# Tuning a nanobody against an iron-molybdenum cofactor biosynthesis protein

The target is a dinitrogenase iron-molybdenum cofactor biosynthesis domain-containing protein from Syntrophomonadaceae.

Target sequence: MLIAIPKEGDMVCAHFGHCEEFTLYDTNAKTLKSVANPGHQPGFLPGFLKELGVELVIAGGMGGRAQDLFATQGIQLIVGISGSIDDVIVRFKKDELVSSGEVCSEHAHAGDCHS

Starting nanobody: QLQLVESGGGLVQPGGSLRLSCEASGFTVSNSIMYWYRQAPGKQRELVAFITRKGIEVYADSVKGRFTISRDNAKNTVYLQMNSLRPEDTAIYYCVTLYESEEKISFYWGKGTPVTVSS

Computed backbone of the complex, before any changes:
Amino acid sequence: MLIAIPKEGDMVCAHFGHCEEFTLYDTNAKTLKSVANPGHQPGFLPGFLKELGVELVIAGGMGGRAQDLFATQGIQLIVGISGSIDDVIVRFKKDELVSSGEVCSEHAHAGDCHS
Amino acid sequence: QLQLVESGGGLVQPGGSLRLSCEASGFTVSNSIMYWYRQAPGKQRELVAFITRKGIEVYADSVKGRFTISRDNAKNTVYLQMNSLRPEDTAIYYCVTLYESEEKISFYWGKGTPVTVSS
């Protein structure tokens, strides 16, 4: 499985579409690579990451429209995650990552979000 | 050795059209993601469009409906058809692809072709 984690320096980026880079973690090869963000338009990223073979995105903040675009590409999400990239990978390997259930959405299909 | 050579830039009036070409060597364009970026004077480089290996086209909102990315696999060439050009489309246009090493996936940039849209 190939996992993308938006980063700024060594930390998970708080705002998904504005990150400088992504860490790509291959769980089968147990390797890490980085790739620069191709552009700051949200519509670029699902197609870009899917073309790289990404199956899961682990992110901090992500709006409902962005989440819908990833769902259209069949990319799984874990959202509401913070901390260093290395710590997040350790927590993922231990099956200790849980999406924040209350990520606010600007999109109606996310339901009853209030913020 | 990877090489990307852009051509087809020039001076054009608003509402006009240009077709940019990017001839690739050292790799096969149909096996790669191919990108067009642009950089206007005093601004950062911005992604304009890309085409996936399967031929799916993705566009910046600012050019959608006016620009078309395409490729000719027999000529190992990627195109950017630019229609209804505006002064804000004035930039150096770059052909770009990905280059992978053990630790990094990097962007490999062509030298660029200048486009000026002015009356």

The site has two parts. The target's helical face (F44, G47, F48, E51) and nearby loop (P38, Q41) meet mainly the nanobody's framework and first two binding loops, CDR1 and CDR2. A target strand, K33 to A36, pairs with CDR3.

Residues are the nanobody's unless marked as the target's, and numbering is sequential along each chain, not an antibody scheme. All structures and binding outcomes here are computed rather than measured. Each variant is built on the running best and compared with it.

## 1. R53->V + Y59->K + E100->Y

R53->V + Y59->K + E100->Y is predicted to impair binding. Two salt bridges disappear, from R53 in CDR2 to target E51 and from E100 in CDR3 to target K33, as does Y59's backbone hydrogen bond to target Q41. Losing those charge pairs is a plausible cause, though the replacements cannot be judged separately.

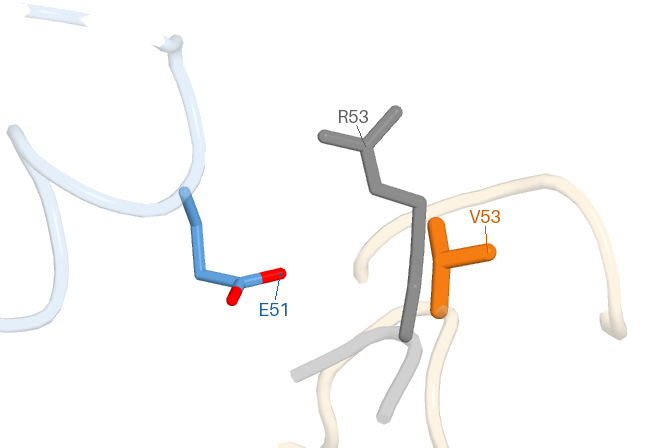
R53->V beside target E51, with the old side chain gray, the new one orange and the target blue. Only one of the repeated predictions is pictured each time, with dashes for its possible hydrogen bonds; the discussion ignores those that don't recur across predictions.

## 2. T52->Y

With T52->Y, predicted binding is sharply reduced. The small CDR2 threonine rests against target E51, whereas the tyrosine variant cannot be placed reliably. The ring may need more room than this spot offers.

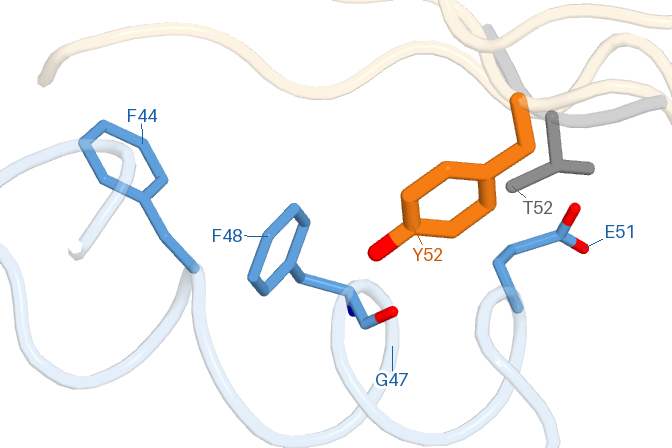
T52->Y with target F44, G47, F48 and E51.

## 3. I33->V

I33->V is predicted to be beneficial and becomes the running best. This CDR1 position lies against target E51 before and after, so the contacts don't explain the gain. Valine, one carbon smaller, may fit more comfortably.

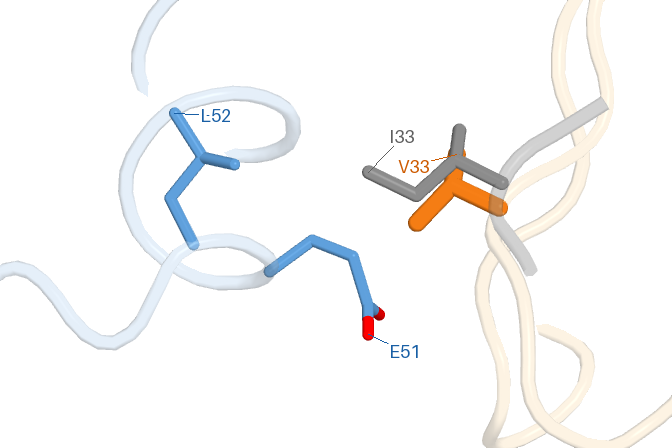
I33->V near target E51 and L52.

## 4. F50->L + R53->L + E103->P

F50->L + R53->L + E103->P ranks far lower, and its binding geometry is uncertain. Previously, F50 in CDR2 covers target F44, G47 and F48, R53 bonds to target E51, and E103's backbone pairs with target S34. Leucine offers neither a ring nor a charge, and proline lacks a backbone NH, so any of the three could contribute.

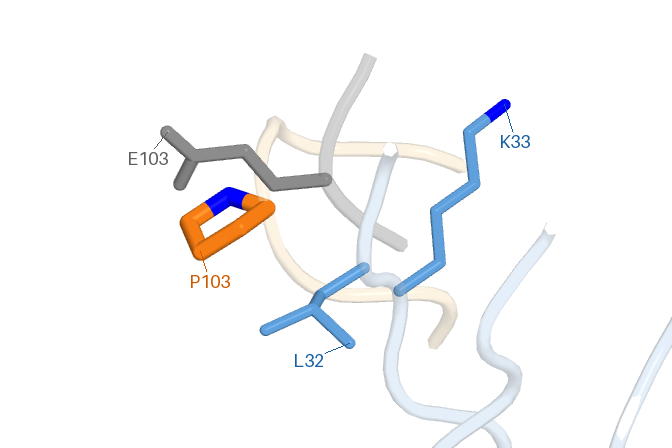
E103->P near target L32 and K33.

## 5. K104->I

K104->I is predicted to be deleterious. Both residues only graze target K33 and S34, leaving no lost contact to blame. A greasy, branched side chain may suit this polar stretch of CDR3 less than a flexible, positive one.

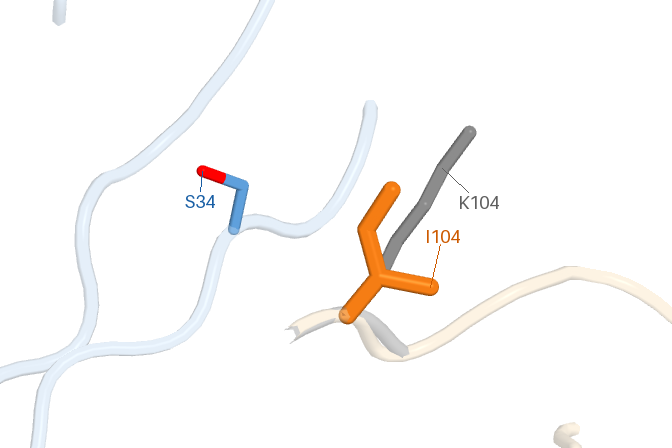
K104->I beside target S34.

## 6. T28->S + V58->E + E103->Y

T28->S + V58->E + E103->Y is predicted to be neutral and is not kept. Position 28 in CDR1 stays off the target, and 58 in CDR2 still meets target F44. Tyrosine at 103 preserves the bond to target S34, which involves only backbone atoms. Other contacts shift, including F50 leaving target F48, with no net cost.

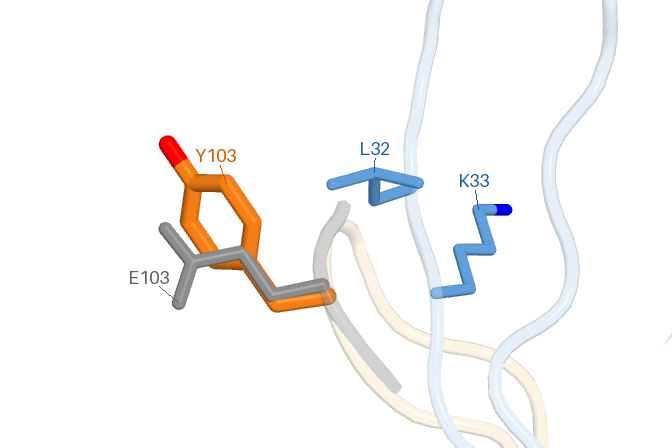
E103->Y near target L32 and K33.

## 7. K54->A + I56->T

After K54->A + I56->T, predicted binding is unchanged, and so is the running best. Neither CDR2 position makes a lasting contact before or after, which probably explains the tolerance.

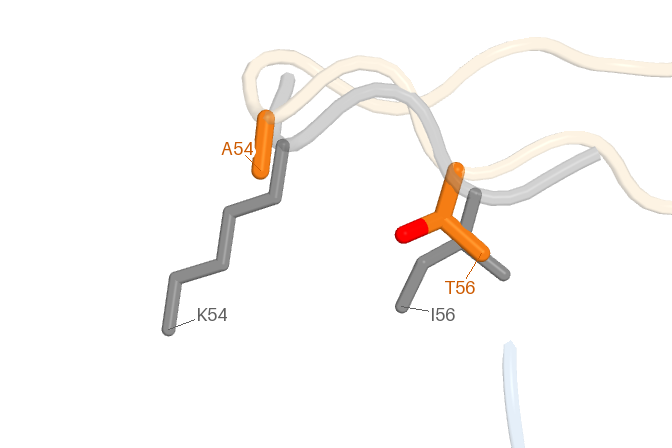
K54->A + I56->T, with no target residue close enough to draw.

## 8. T52->Y

T52->Y, now alongside V33, is expected to give a much weaker binder. Tyrosine keeps threonine's contact with target E51 and adds packing and a hydrogen bond at target G47. However, F50 loses target F48, and F107 in CDR3 loses target A36. The ring seems to gain its own contacts by unsettling the wider interface.

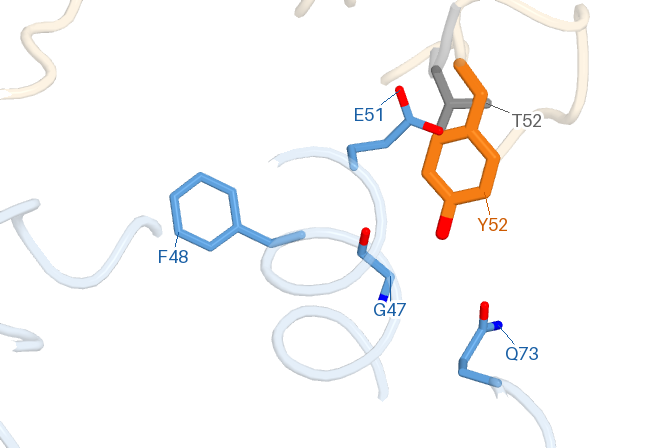
T52->Y with target G47, F48, E51 and Q73.

## 9. E100->D + E102->P + K104->R

E100->D + E102->P + K104->R is predicted to improve binding, and all three carry forward. The shorter D100 retains the salt bridge to target K33. P102, like the glutamate, only brushes the target but may stiffen CDR3. Where lysine made glancing contact, R104 lies against target S34 and forms a salt bridge with target E21. That new charge pair is an attractive explanation, though it is not isolated.

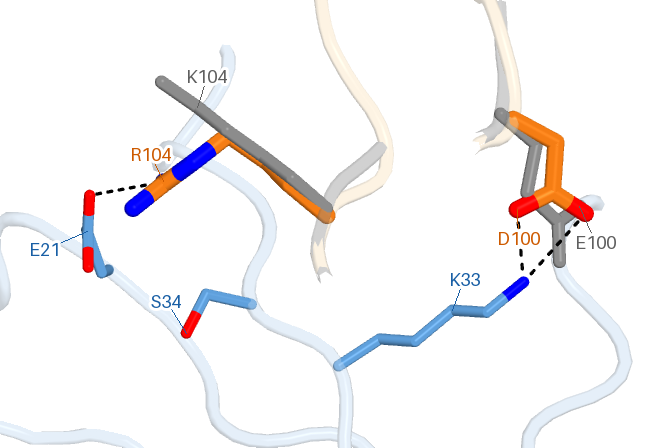
K104->R + E100->D with target E21, K33 and S34.

## 10. Y35->I + Y59->L + R104->D

Y35->I + Y59->L + R104->D ranks lower. In CDR1, isoleucine loses the tyrosine's contact with target F48. D104 still touches target S34 but gives up the bridge to target E21, whose negative charge it now shares. Position 59 skims target F44 either way, making the other two likelier causes.

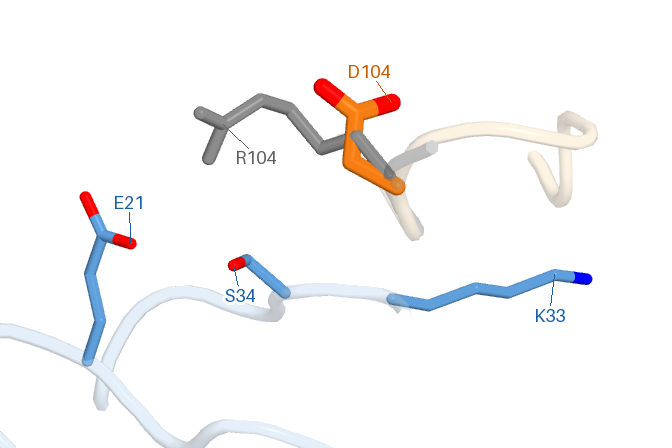
R104->D with target E21, K33 and S34.

## 11. Y35->I + T52->Y + R53->K

Predicted binding is reduced by Y35->I + T52->Y + R53->K. Position 35 again loses target F48, and Y52 reaches target G47 while F50 lets go of target G47 and F48. K53 stays against target E51 but lacks arginine's salt bridge, so a positive charge does not guarantee that pairing. The contacts don't explain why the drop is smaller than with T52->Y alone.

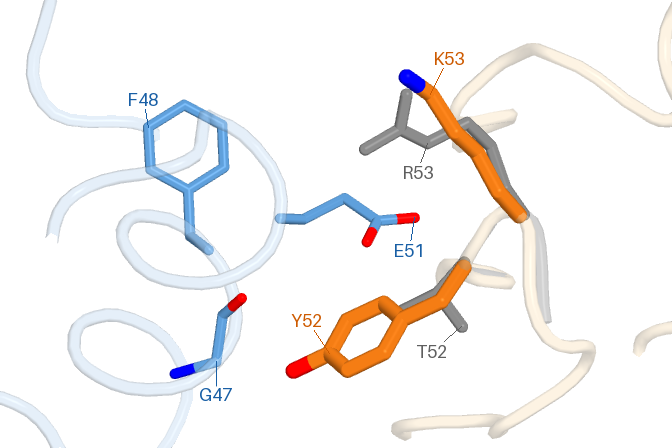
T52->Y + R53->K with target G47, F48 and E51.

## 12. P102->V + I105->R

P102->V + I105->R is predicted to be strongly deleterious. R105 keeps isoleucine's backbone bond to target S34 and contact with target V35, and also reaches target L24 and L52, while R104 slips off target S34. Position 102 remains peripheral. Placing a charge among hydrophobic residues, or losing proline's rigidity, may outweigh the added contacts.

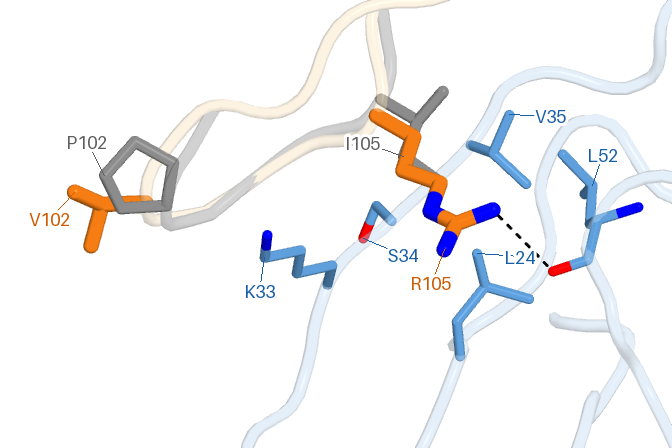
I105->R + P102->V with target L24, K33, S34, V35 and L52.

## 13. F50->H + Y59->W + P102->D

F50->H + Y59->W + P102->D is expected to be a far weaker binder. Histidine holds none of phenylalanine's contacts with target F44, G47 and F48, and Y35, L47 and D61 also lose interactions. Positions 59 and 102 remain marginal. The likeliest reading is that a smaller, more polar ring cannot cover this hydrophobic patch.

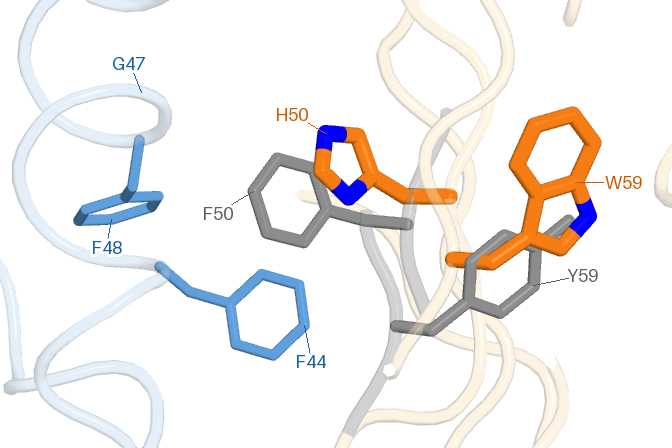
F50->H + Y59->W with target F44, G47 and F48.

## 14. V33->A + S101->G

V33->A + S101->G ranks higher and becomes the running best. Alanine still touches target E51, and glycine preserves the backbone hydrogen bond to target K33, so the contacts show no cause. Less bulk at 33 or more backbone freedom at 101 could ease the fit.

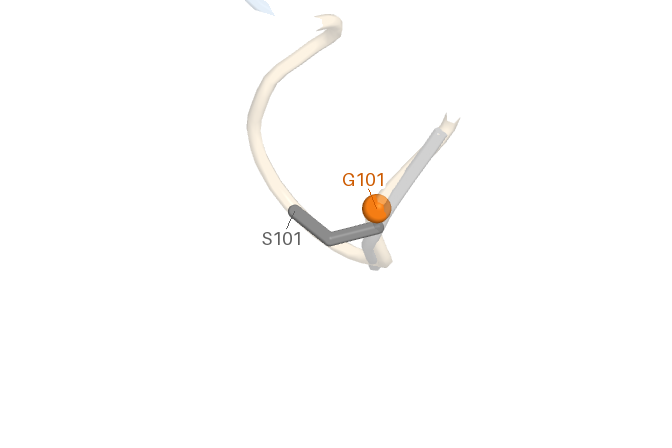
S101->G, with no target residue near enough to draw.

## 15. A33->V + I56->T + V58->F

A33->V + I56->T + V58->F is predicted to impair binding. Position 33 keeps its contact with target E51, 56 stays clear of the target, and F58 adds target G47 to valine's contact with target F44. Nothing is visibly lost, but extra bulk at 33 or 58 could be responsible.

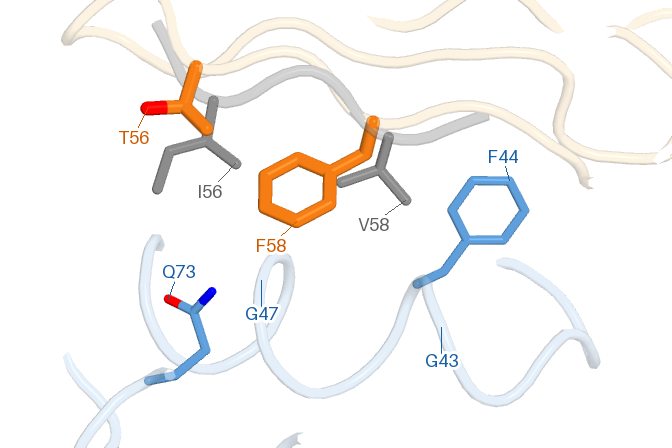
V58->F + I56->T with target G43, F44, G47 and Q73.

## 16. V58->F

V58->F alone is predicted to be neutral and is not retained. The ring again extends from target F44 to G47, without benefit. Since I56->T also appears in a neutral variant, A33->V becomes the main suspect in variant 15.

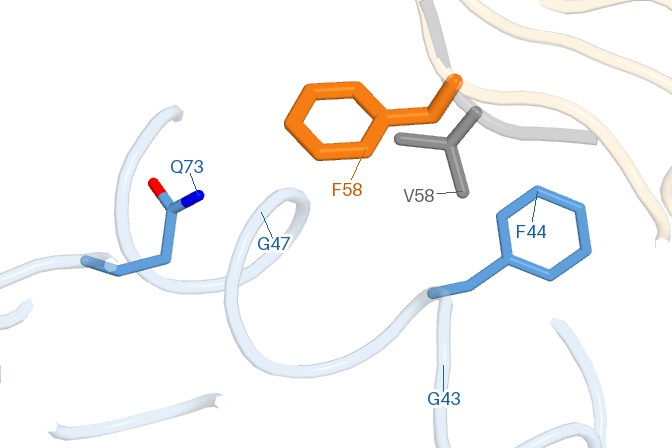
V58->F with target G43, F44, G47 and Q73.

## 17. A33->H + R53->Y + Y59->T

With A33->H + R53->Y + Y59->T, predicted binding is greatly reduced, and no dependable arrangement of the complex emerges. In the running best, A33 and R53 both meet target E51, while Y59's backbone bonds to target Q41. Two new rings may crowd that glutamate just as it loses its charged partner.

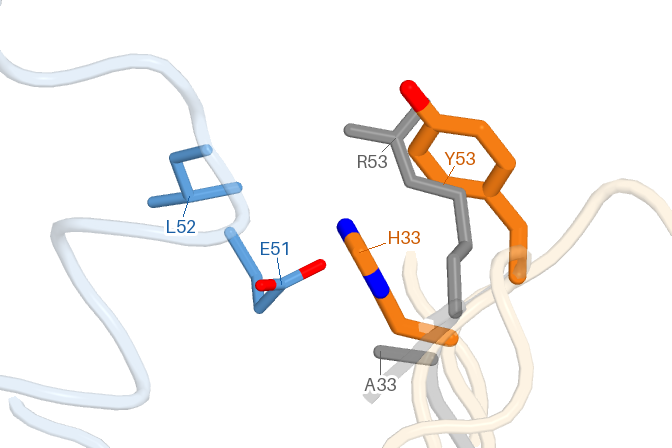
R53->Y + A33->H near target E51 and L52.

## 18. Y35->F + V58->H + L98->V

Y35->F + V58->H + L98->V leaves predicted binding unchanged and is not adopted. F35 still meets target F48, suggesting that the ring matters more than the hydroxyl, and H58 still meets target F44. Shortening L98 in CDR3 removes its contact with target F48, perhaps offset by I105 gaining target L24 and L52.

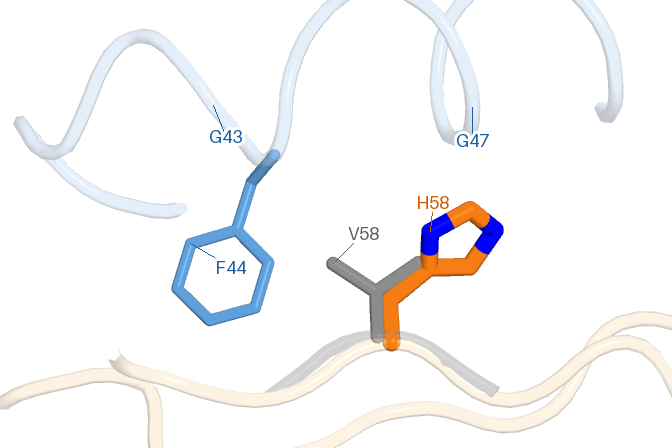
V58->H with target G43, F44 and G47.

## The final design

The overall best is variant 14, which differs from the start by I33->A + E100->D + S101->G + E102->P + K104->R. It is expected to be a much stronger binder than the starting nanobody, and its interface is modelled with confidence.

Final sequence: QLQLVESGGGLVQPGGSLRLSCEASGFTVSNSAMYWYRQAPGKQRELVAFITRKGIEVYADSVKGRFTISRDNAKNTVYLQMNSLRPEDTAIYYCVTLYDGPERISFYWGKGTPVTVSS

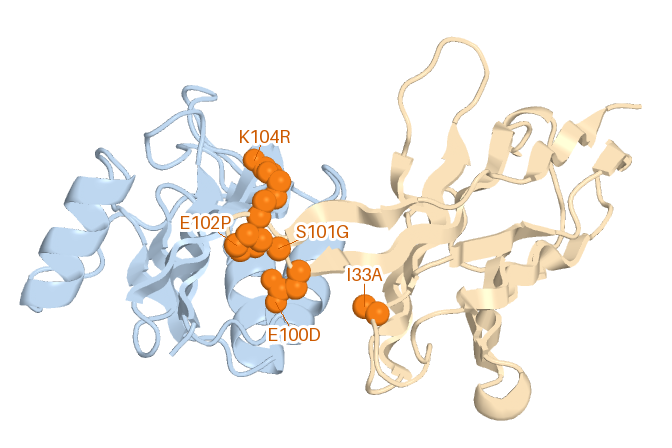
The final complex, with the target pale blue, the nanobody pale orange and side chains that differ from the start as orange spheres.

## What this target wants

On the helical face, the predictions favor hydrophobic aromatic rings over target F44, G47 and F48: phenylalanine at 50, and tyrosine or phenylalanine at 35. Around target E51, they favor arginine at 53 with small neighbours, alanine at 33 and threonine at 52. Framework residues Y37, L47, A60 and D61 also hold this side, but are never varied.

Along the target strand, the favored CDR3 pairs its backbone with target S34 through 103 and 105, and sets hydrophobic I105 against target V35. It also matches charges, with an acid at 100 for target K33 and arginine at 104 for target E21. G101 and P102 may help shape the loop, although every CDR3 gain comes from combined replacements.

The predictions argue against a bulky ring at 52, and against variants that break the salt bridges or put polar side chains at 50 or 105. Positions 28, 54, 56, 58 and 103 accept the replacements in the neutral variants without gain. Extra contacts alone are a poor guide: the predictions favor side chains that fit while leaving the aromatic packing and charge pairs intact.